Client: How does a small helical binder grip a surface that mixes greasy side chains with charges of both signs? The target is ribosomal protein S18-alanine N-acetyltransferase from Actinomycetota.

Target: MTDQREMTVEPMRRRHLGAVREIDTKVYPRPWSLALYLQELNRPETRIYSIVRDEKVIVGYGGLMVVGTDGHVTSVATDPEYAGRGVATRALLSICRGAALKDCTALTLEVRSSNAGAQRLYARFGFAEAGVRKNYYTDVGEDAVIMWAHRTDEAEFLGDLREIEAALSGPTRWLDQ

Starting binder: MSVFEKISKLADTLEELIKKGESIDVIVSVILSFEYDNVEGSDLSDEDKKILSYYVEKFMYAVYQWNRRQQ

Folding the sequences together gives this model.
Amino acid sequence: MTDQREMTVEPMRRRHLGAVREIDTKVYPRPWSLALYLQELNRPETRIYSIVRDEKVIVGYGGLMVVGTDGHVTSVATDPEYAGRGVATRALLSICRGAALKDCTALTLEVRSSNAGAQRLYARFGFAEAGVRKNYYTDVGEDAVIMWAHRTDEAEFLGDLREIEAALSGPTRWLDQ
Amino acid sequence: MSVFEKISKLADTLEELIKKGESIDVIVSVILSFEYDNVEGSDLSDEDKKILSYYVEKFMYAVYQWNRRQQ
């Protein structure tokens, strides 16, 4: 009775960008151009981009860029039609694991203060509120919550990621390892 | 020109482009041109190139944050 469909997580490739940009438009007020995504994919030493798909349908993605030893989450997006099915969880698992492989020791992100669901998800991953930027999102004058996770290359954090994966209601096929 | 003078000049250029309301694609292309000229296509020391590369990434992230928060 629960949704237990297998989802696949794999590295974002050029062939995925049509579908990725369709989701980007639904989720972000200023979606990225094709050229910007191509430039991100051409910088693999400091970029991690992954897609989540249900069969052949791309249903979400995540992105991160490395600055020094910090991983900055650039995106965690779910197609609204697939909300509540662990898509964002899978995207975040992929980019957190990838960041550890790139020797990031901390991760950070900004999230709308009204987005309690996303904040709860990030808290499950060990992100904690570190500050607030007033009126950060100019569309409605909304604040951003700044969140950090530390020691993200250490065994305890990586073990927590395994626990999060085990709690997903359906299997995941990891093609990004 | 010192590495930090190069960084400061780039920061000033990016600030002006943002004030003019330039597209994120144009602003990122300026950062990439700077990287090409000063990291990939230069004879600067490995240490100086590492400093410049760090700031290239910092500026890209700052521009992405600015873009995501605009109406």
């Amino acid at each position: 009775m629960t949704d237990q469909r297998e989802m696949t997580v794999e590295p974002m490739r050029r062939r995925h960008l049509g579908a990725v940009r369709e989701i980007d438009t639904k989720v972000y007020p200023r979606p990225w151009s094709l050229a910007l995504y191509l430039q991100e994919l051409n910088r693999p030493e400091t970029r991690i981009y992954s897609i989540v798909r249900d069969e052949k349908v791309i249903v979400g993605y995540g992105g991160l860029m490395v600055v020094g030893t910090d991983g900055h989450v650039t995106s965690v997006a779910t197609d609204p039609e697939y909300a509540g099915r662990g898509v964002a969880t899978r995207a975040l698992l992929s980019i957190c694991r990838g960041a550890a492989l790139k020797d990031c020791t901390a991760l950070t992100l900004e999230v709308r203060s009204s987005n309690a669901g996303a904040q709860r998800l990030y808290a499950r991953f060990g992100f904690a509120e570190a500050g607030v930027r007033k009126n950060y999102y100019t569309d409605v004058g909304e604040d951003a919550v700044i969140m950090w996770a530390h020691r993200t290359d250490e065994a305890e954090f990586l073990g927590d990621l395994r626990e999060i994966e085990a709690a997903l209601s359906g299997p995941t096929r990891w093609l990004d390892q | 020109m010192s590495v930090f003078e190069k960084i400061s000049k780039l920061a000033d250029t990016l600030e002006e482009l943002i004030k003019k309301g330039e597209s994120i694609d144009v602003i990122v292309s300026v950062i990439l041109s700077f990287e090409y000229d000063n990291v990939e296509g230069s004879d600067l020391s490995d240490e100086d190139k590492k400093i410049l590369s760090y700031y290239v990434e910092k500026f890209m992230y700052a521009v992405y944050q600015w873009n995501r928060r605009q109406q």

Consultant: It has to cover nonpolar patches while supplying partners for any polar groups it buries. The structures and outcomes here are computed predictions, with no binding measurements behind them. Each mutant is compared with the reference, the best design so far, and all edits are to the binder.

Client: Tyr54 rests on target Val67 and Gly68; Gln65 hydrogen-bonds to target Glu110 and Tyr136. Do Tyr54 to Glu and Gln65 to Met help, hurt, or neither?

Consultant: They are predicted to hurt. Glu54 finds no steady partner, and the methionine lies against target Thr74. Losing the glutamine's hydrogen bonds may matter, but the edits cannot be separated.

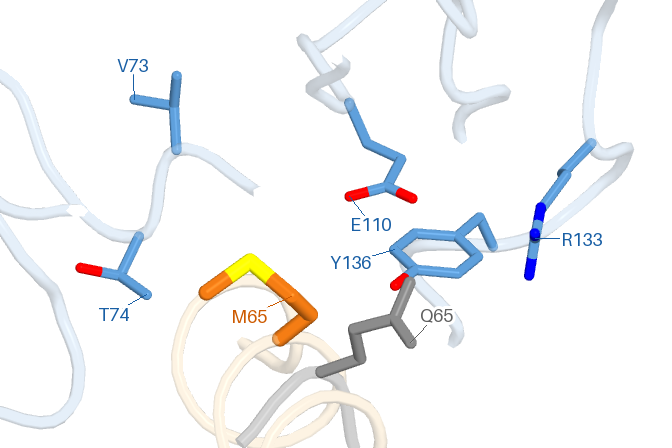
Gln65 to Met near target Thr74, Glu110 and Tyr136, with the old side chain gray, the new one orange and target residues blue. The close-ups each come from a single predicted structure, whose polar contacts are dashed; the discussion ignores those that don't recur across predictions.

Client: Leu32 touches target Gln39, and Met60 touches target Arg43. With Leu32 to His and Met60 to Tyr, is binding tighter or looser?

Consultant: Looser, in the model. Tyr60 still meets Arg43, but His32 has no lasting contact, so the pair seems to give up packing for nothing.

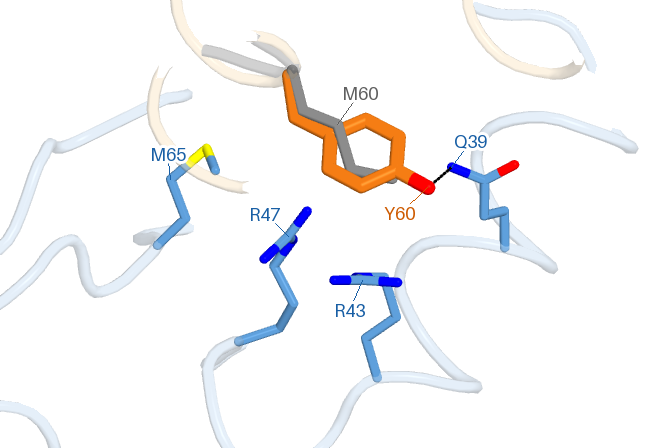
Met60 to Tyr near target Gln39, Arg43 and Arg47.

Client: Asp25, in helix 2, hydrogen-bonds to target Ser33. Would Asp25 to Phe, with Leu32 to Phe beside target Gln39, hurt the grip?

Consultant: Yes, predicted binding weakens greatly. Phe25 trades its hydrogen bond for contact with target Ala35, and Phe32 meets Gln39 and Arg43. Binder Glu57 and Met60 also lose contacts, suggesting that the bulky rings disturb the surrounding fit.

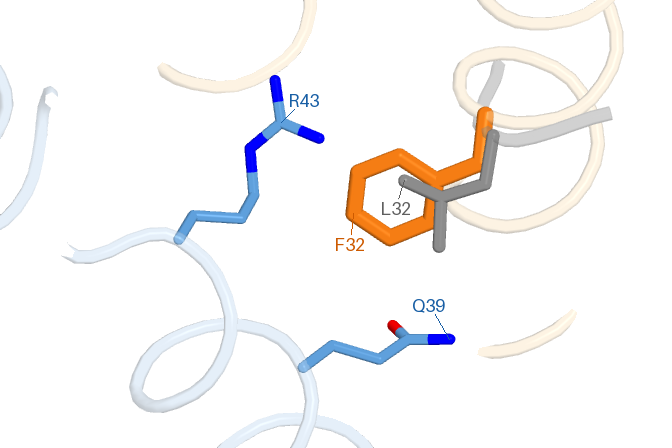
Leu32 to Phe beside target Gln39 and Arg43.

Client: Lys58 lies against target Val67, while Asn67 grazes target Arg30 and Trp32. Characterise Lys58 to Leu with Asn67 to Phe.

Consultant: Essentially unchanged predicted binding. Leucine keeps the valine contact and phenylalanine settles against Arg30 and Trp32, yet the extra packing brings no clear gain.

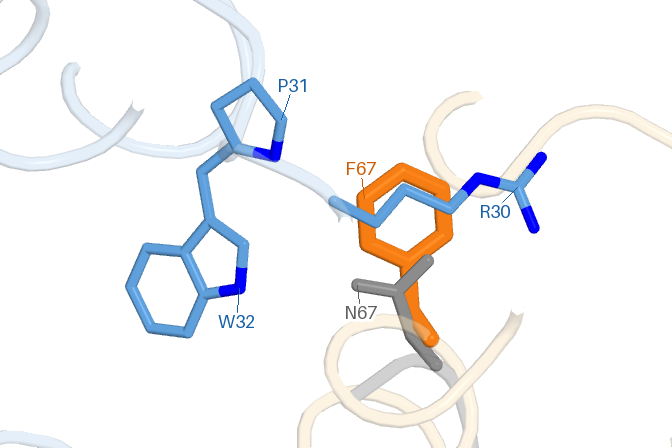
Asn67 to Phe beside target Arg30 and Trp32.

Client: Glu57 forms salt bridges with target Arg43 and Arg47 and hydrogen-bonds to Thr46; Met60 also touches Arg43. Should I expect Glu57 to Pro with Met60 to Gln to leave binding intact?

Consultant: Expect a change for the worse. Pro57 contacts target Met65 and Val67, and Gln60 hydrogen-bonds to Arg47. The salt bridges are gone, and proline, lacking a backbone NH, may strain helix 3.

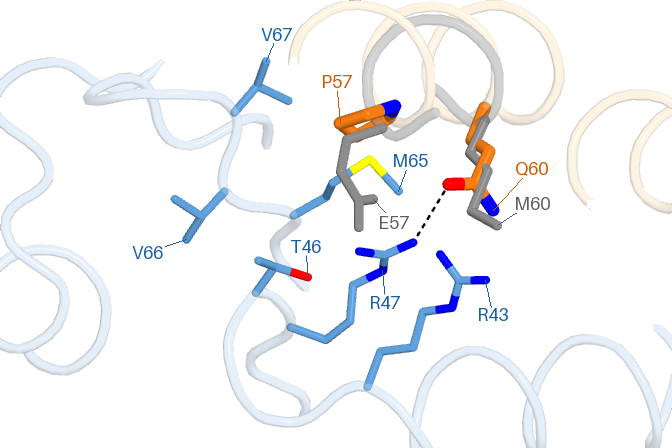
Glu57 to Pro and Met60 to Gln near target Arg43, Arg47, Met65 and Val67.

Client: Take that same salt-bridging glutamate, and terminal Gln71, which brushes target Arg30 and the Thr138 to Val140 loop. Does Glu57 to Leu with Gln71 to Asn make association less stable?

Consultant: No, modelled association becomes more stable, and this mutant becomes the reference. Leu57 nestles against target Thr46, Met65 and Val67, while Asn71 meets Pro29. Covering that largely nonpolar patch with a helix-friendly residue plausibly outweighs the salt bridges, though either edit could contribute.

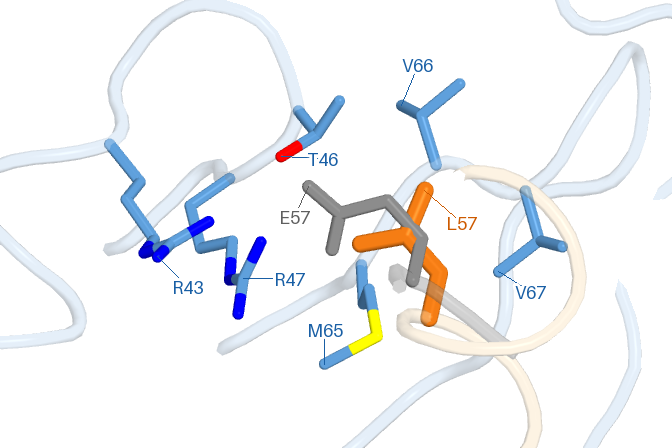
Glu57 to Leu among target Arg43, Thr46, Met65 and Val67.

Client: Ile24 touches target Leu36. Tyr61 lies against target His72, Thr74 and Glu110, hydrogen-bonding to Glu110 and the Val73 backbone. Rate Ile24 to Val with Tyr61 to Gln.

Consultant: They hurt, by prediction. Val24 retains Leu36. Gln61 touches target Met65 and hydrogen-bonds to His72 but loses the tyrosine's other partners, probably lacking the ring's breadth and reach.

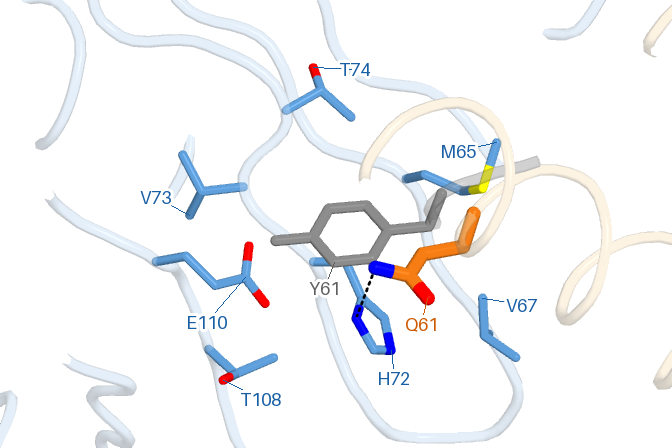
Tyr61 to Gln near target His72, Val73, Thr74 and Glu110.

Client: Ile24 and Leu32 still rest on target Leu36 and Gln39, respectively. Is binding tighter or looser with Ile24 to Leu and Leu32 to Asn?

Consultant: Predicted to be tighter, so both carry forward. Leu24 keeps Leu36, and Asn32 hydrogen-bonds to target Gln39 and Arg43. A compact amide appears to suit those polar neighbours, although Leu24 may share the credit.

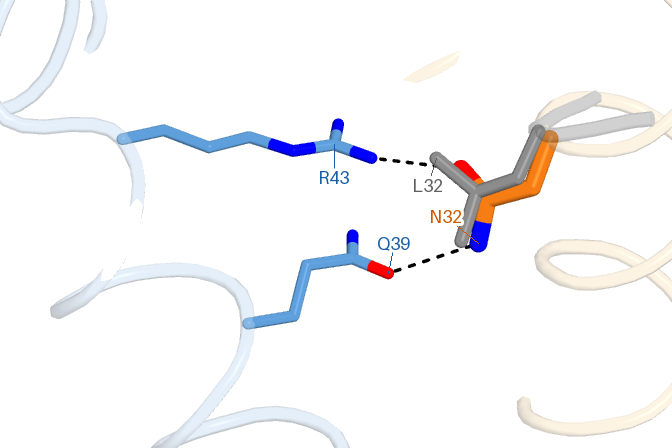
Leu32 to Asn beside target Gln39 and Arg43.

Client: Glu35 forms a salt bridge with target Arg43, and Asn71 touches target Pro29. Would Glu35 to Pro with Asn71 to Asp hurt the grip?

Consultant: Yes, computed binding weakens. Pro35 holds no partner, and Asp71 only skims the target. The lost charge pair, a strained helix 2 or a looser tail could each be responsible.

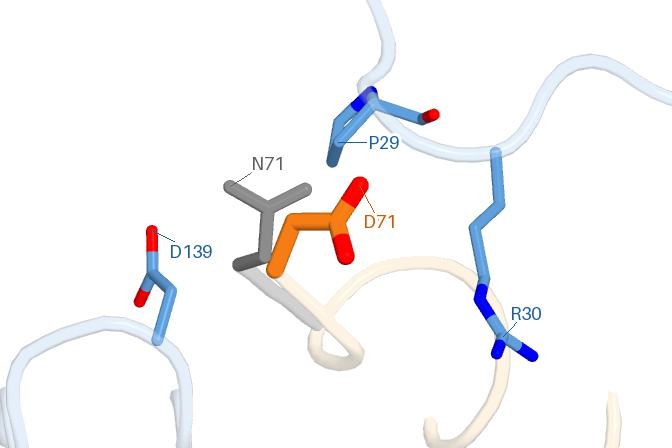
Asn71 to Asp near target Pro29, Arg30 and Asp139.

Client: Leu57 covers target Thr46, Met65 and Val67; Gln65 now leans on target Glu110. Characterise Leu57 to Glu with Gln65 to Ile.

Consultant: Impaired binding is predicted. Glu57 regains both salt bridges, and Ile65 contacts target Glu110 and Tyr136. This fits a preference for leucine at 57, but a greasy residue beside Glu110 could also be costly.

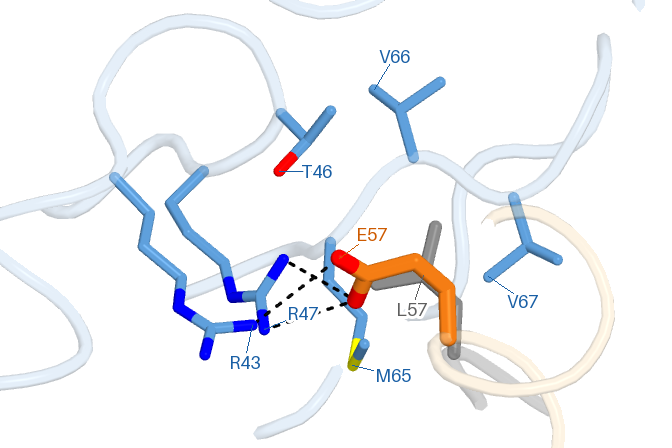
Leu57 to Glu near target Arg43, Arg47, Met65 and Val67.

Client: Met60 now touches target Met65. Arg68 forms a salt bridge with target Asp24, lies against Tyr28 and Trp32, and hydrogen-bonds to Ser75. Will Met60 to Ile with Arg68 to Gln leave binding intact?

Consultant: No, expect it to become much worse. Ile60 keeps its contact, but Gln68 moves to target Tyr137 and Thr138, and the binder shifts. Binder Arg69 takes over Asp24 and Tyr28, suggesting that this pocket attracts a positive charge.

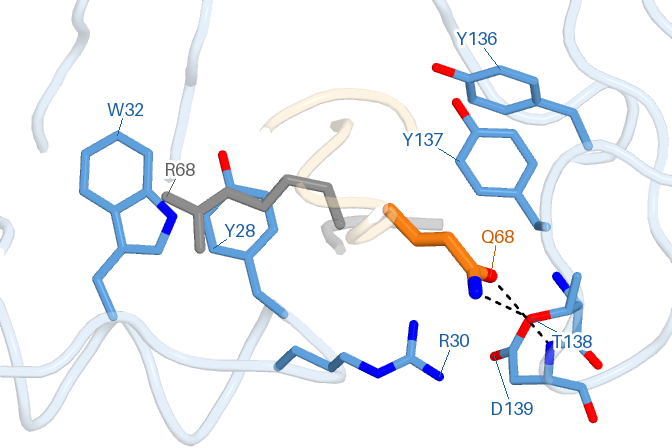
Arg68 to Gln with target Tyr28, Trp32, Tyr137 and Thr138.

Client: Asn32 hydrogen-bonds to target Gln39 and Arg43. Tyr64 sits among target Trp32, Leu36, Glu40 and Met65, hydrogen-bonding to Gln39 and Glu40. Does Asn32 to Gln with Tyr64 to Trp destabilise association?

Consultant: Yes, severely, in the model. Gln32 keeps only Gln39. Trp64 loses both hydrogen bonds and the Met65 contact; its larger ring, without a hydroxyl, probably fits poorly, though neither edit is isolated.

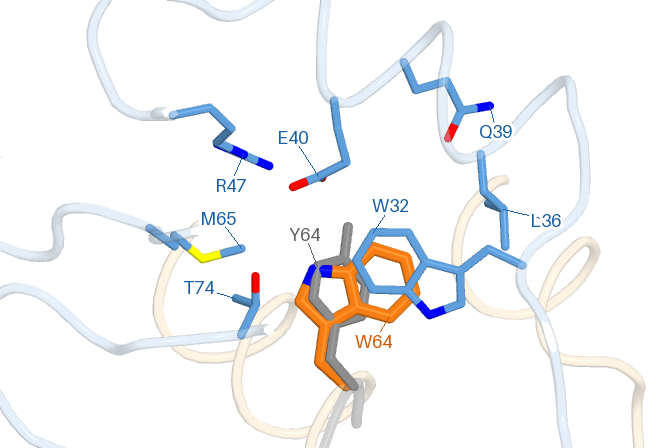
Tyr64 to Trp among target Trp32, Leu36, Glu40 and Met65.

Client: Arg69 forms a salt bridge with target Glu110, hydrogen-bonds to Tyr136 and touches Tyr137; its backbone bonds to Arg112. Rate Arg69 to Leu.

Consultant: It is predicted to help, and joins the reference. Leu69 fits against target Arg112 and Ala144, keeps the backbone bond and adds one to the Glu142 backbone. Binder Ile18 also reaches Tyr137. Removing a positive charge near Arg112 may let this end of the helix seat better.

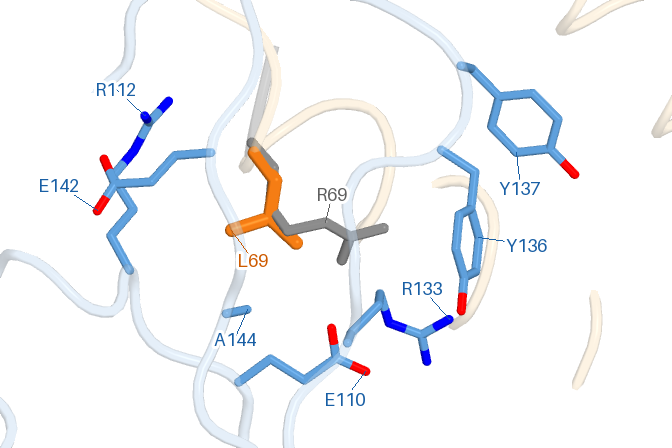
Arg69 to Leu near target Glu110, Arg112, Glu142 and Ala144.

Client: Arg68 still engages target Asp24, Tyr28, Trp32 and Ser75. Is binding tighter or looser with Arg68 to Phe?

Consultant: Far looser, the prediction says. Phenylalanine retains both aromatic neighbours but cannot bond to Asp24 or Ser75, and binder Leu69 loses contacts. As with glutamine here, the missing charged, hydrogen-bonding tip is the likely problem.

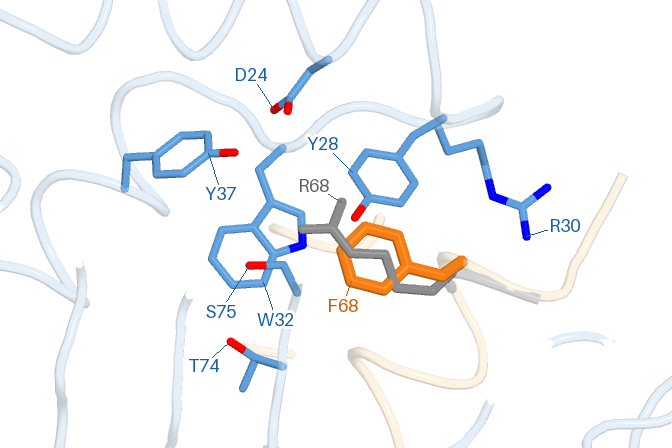
Arg68 to Phe among target Asp24, Tyr28, Trp32 and Ser75.

Client: Ser29 has no steady target partner, and Tyr54 rests on target Val67 and Gly68. Would Ser29 to Ala with Tyr54 to Glu hurt the grip?

Consultant: No, predicted binding holds about steady. Ala29 remains free and Glu54 only grazes those residues. The ring seems dispensable here, hinting that Gln65 to Met was costly in the first mutant, though the background differs.

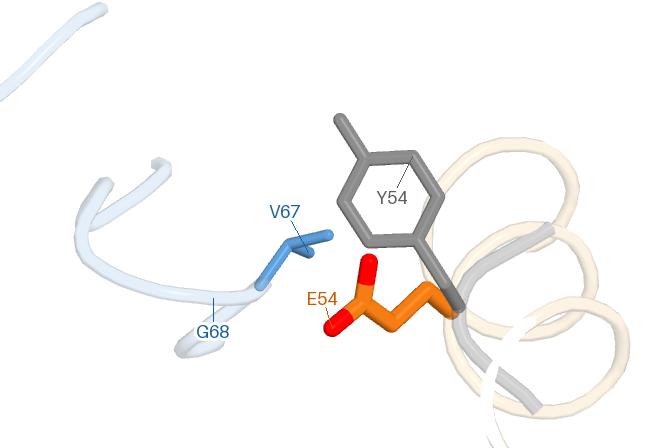
Tyr54 to Glu beside target Val67 and Gly68.

Client: Neither Val26 nor Ala62 consistently touches the target. Characterise Val26 to Thr with Ala62 to Ser.

Consultant: Much the same modelled binding. Neither new hydroxyl finds a target partner, as might be expected away from the interface.

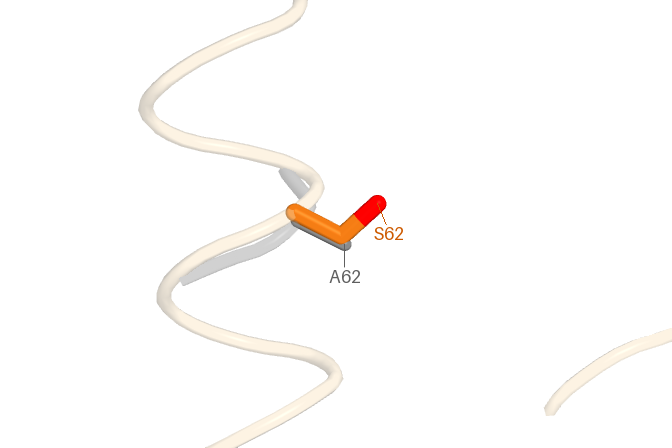
Ala62 to Ser, with no target residue close enough to be drawn.

Client: Which design comes out best?

Consultant: The one combining Ile24 to Leu, Leu32 to Asn, Glu57 to Leu, Arg69 to Leu and Gln71 to Asn. It is predicted to bind far better than the start, with a confidently modelled interface.

Final binder: MSVFEKISKLADTLEELIKKGESLDVIVSVINSFEYDNVEGSDLSDEDKKILSYYVLKFMYAVYQWNRLQN

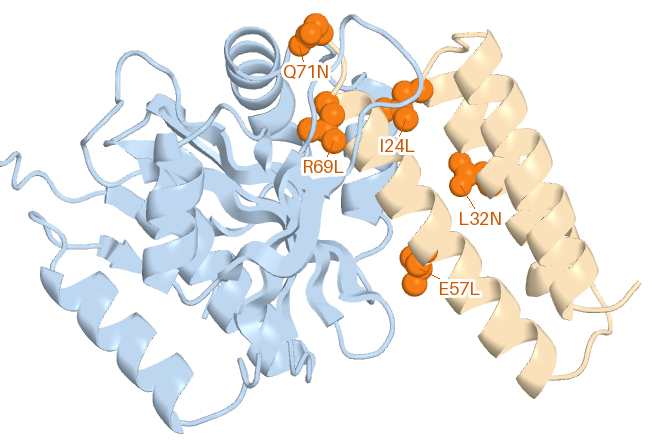
The whole final complex, with the target pale blue, the binder pale orange and side chains differing from the start as orange spheres.

Client: So what does this target want?

Consultant: The predictions favor helix 3 as the main anchor. Single edits give the clearest support: arginine at 68, pairing with target Asp24 beside Tyr28 and Trp32, and leucine at 69, against target Arg112 and Ala144.

Paired edits suggest tyrosines at 61 and 64, which combine packing with hydrogen bonds, and leucine at 57 over target Met65 and Val67. On helix 2, they favor leucine at 24 against target Leu36, and polar Asp25, Asn32 and Glu35 facing target Ser33, Gln39 and Arg43. Amides at 65 and 71 look worth keeping, while 26, 29, 54, 58, 62 and 67 tolerate the changes tried.

The predictions argue against removing the charge at 68, putting proline in these helices, or crowding the polar face of helix 2 with rings. A salt bridge alone is no reason to keep a residue: the favored design gives them up at both 57 and 69.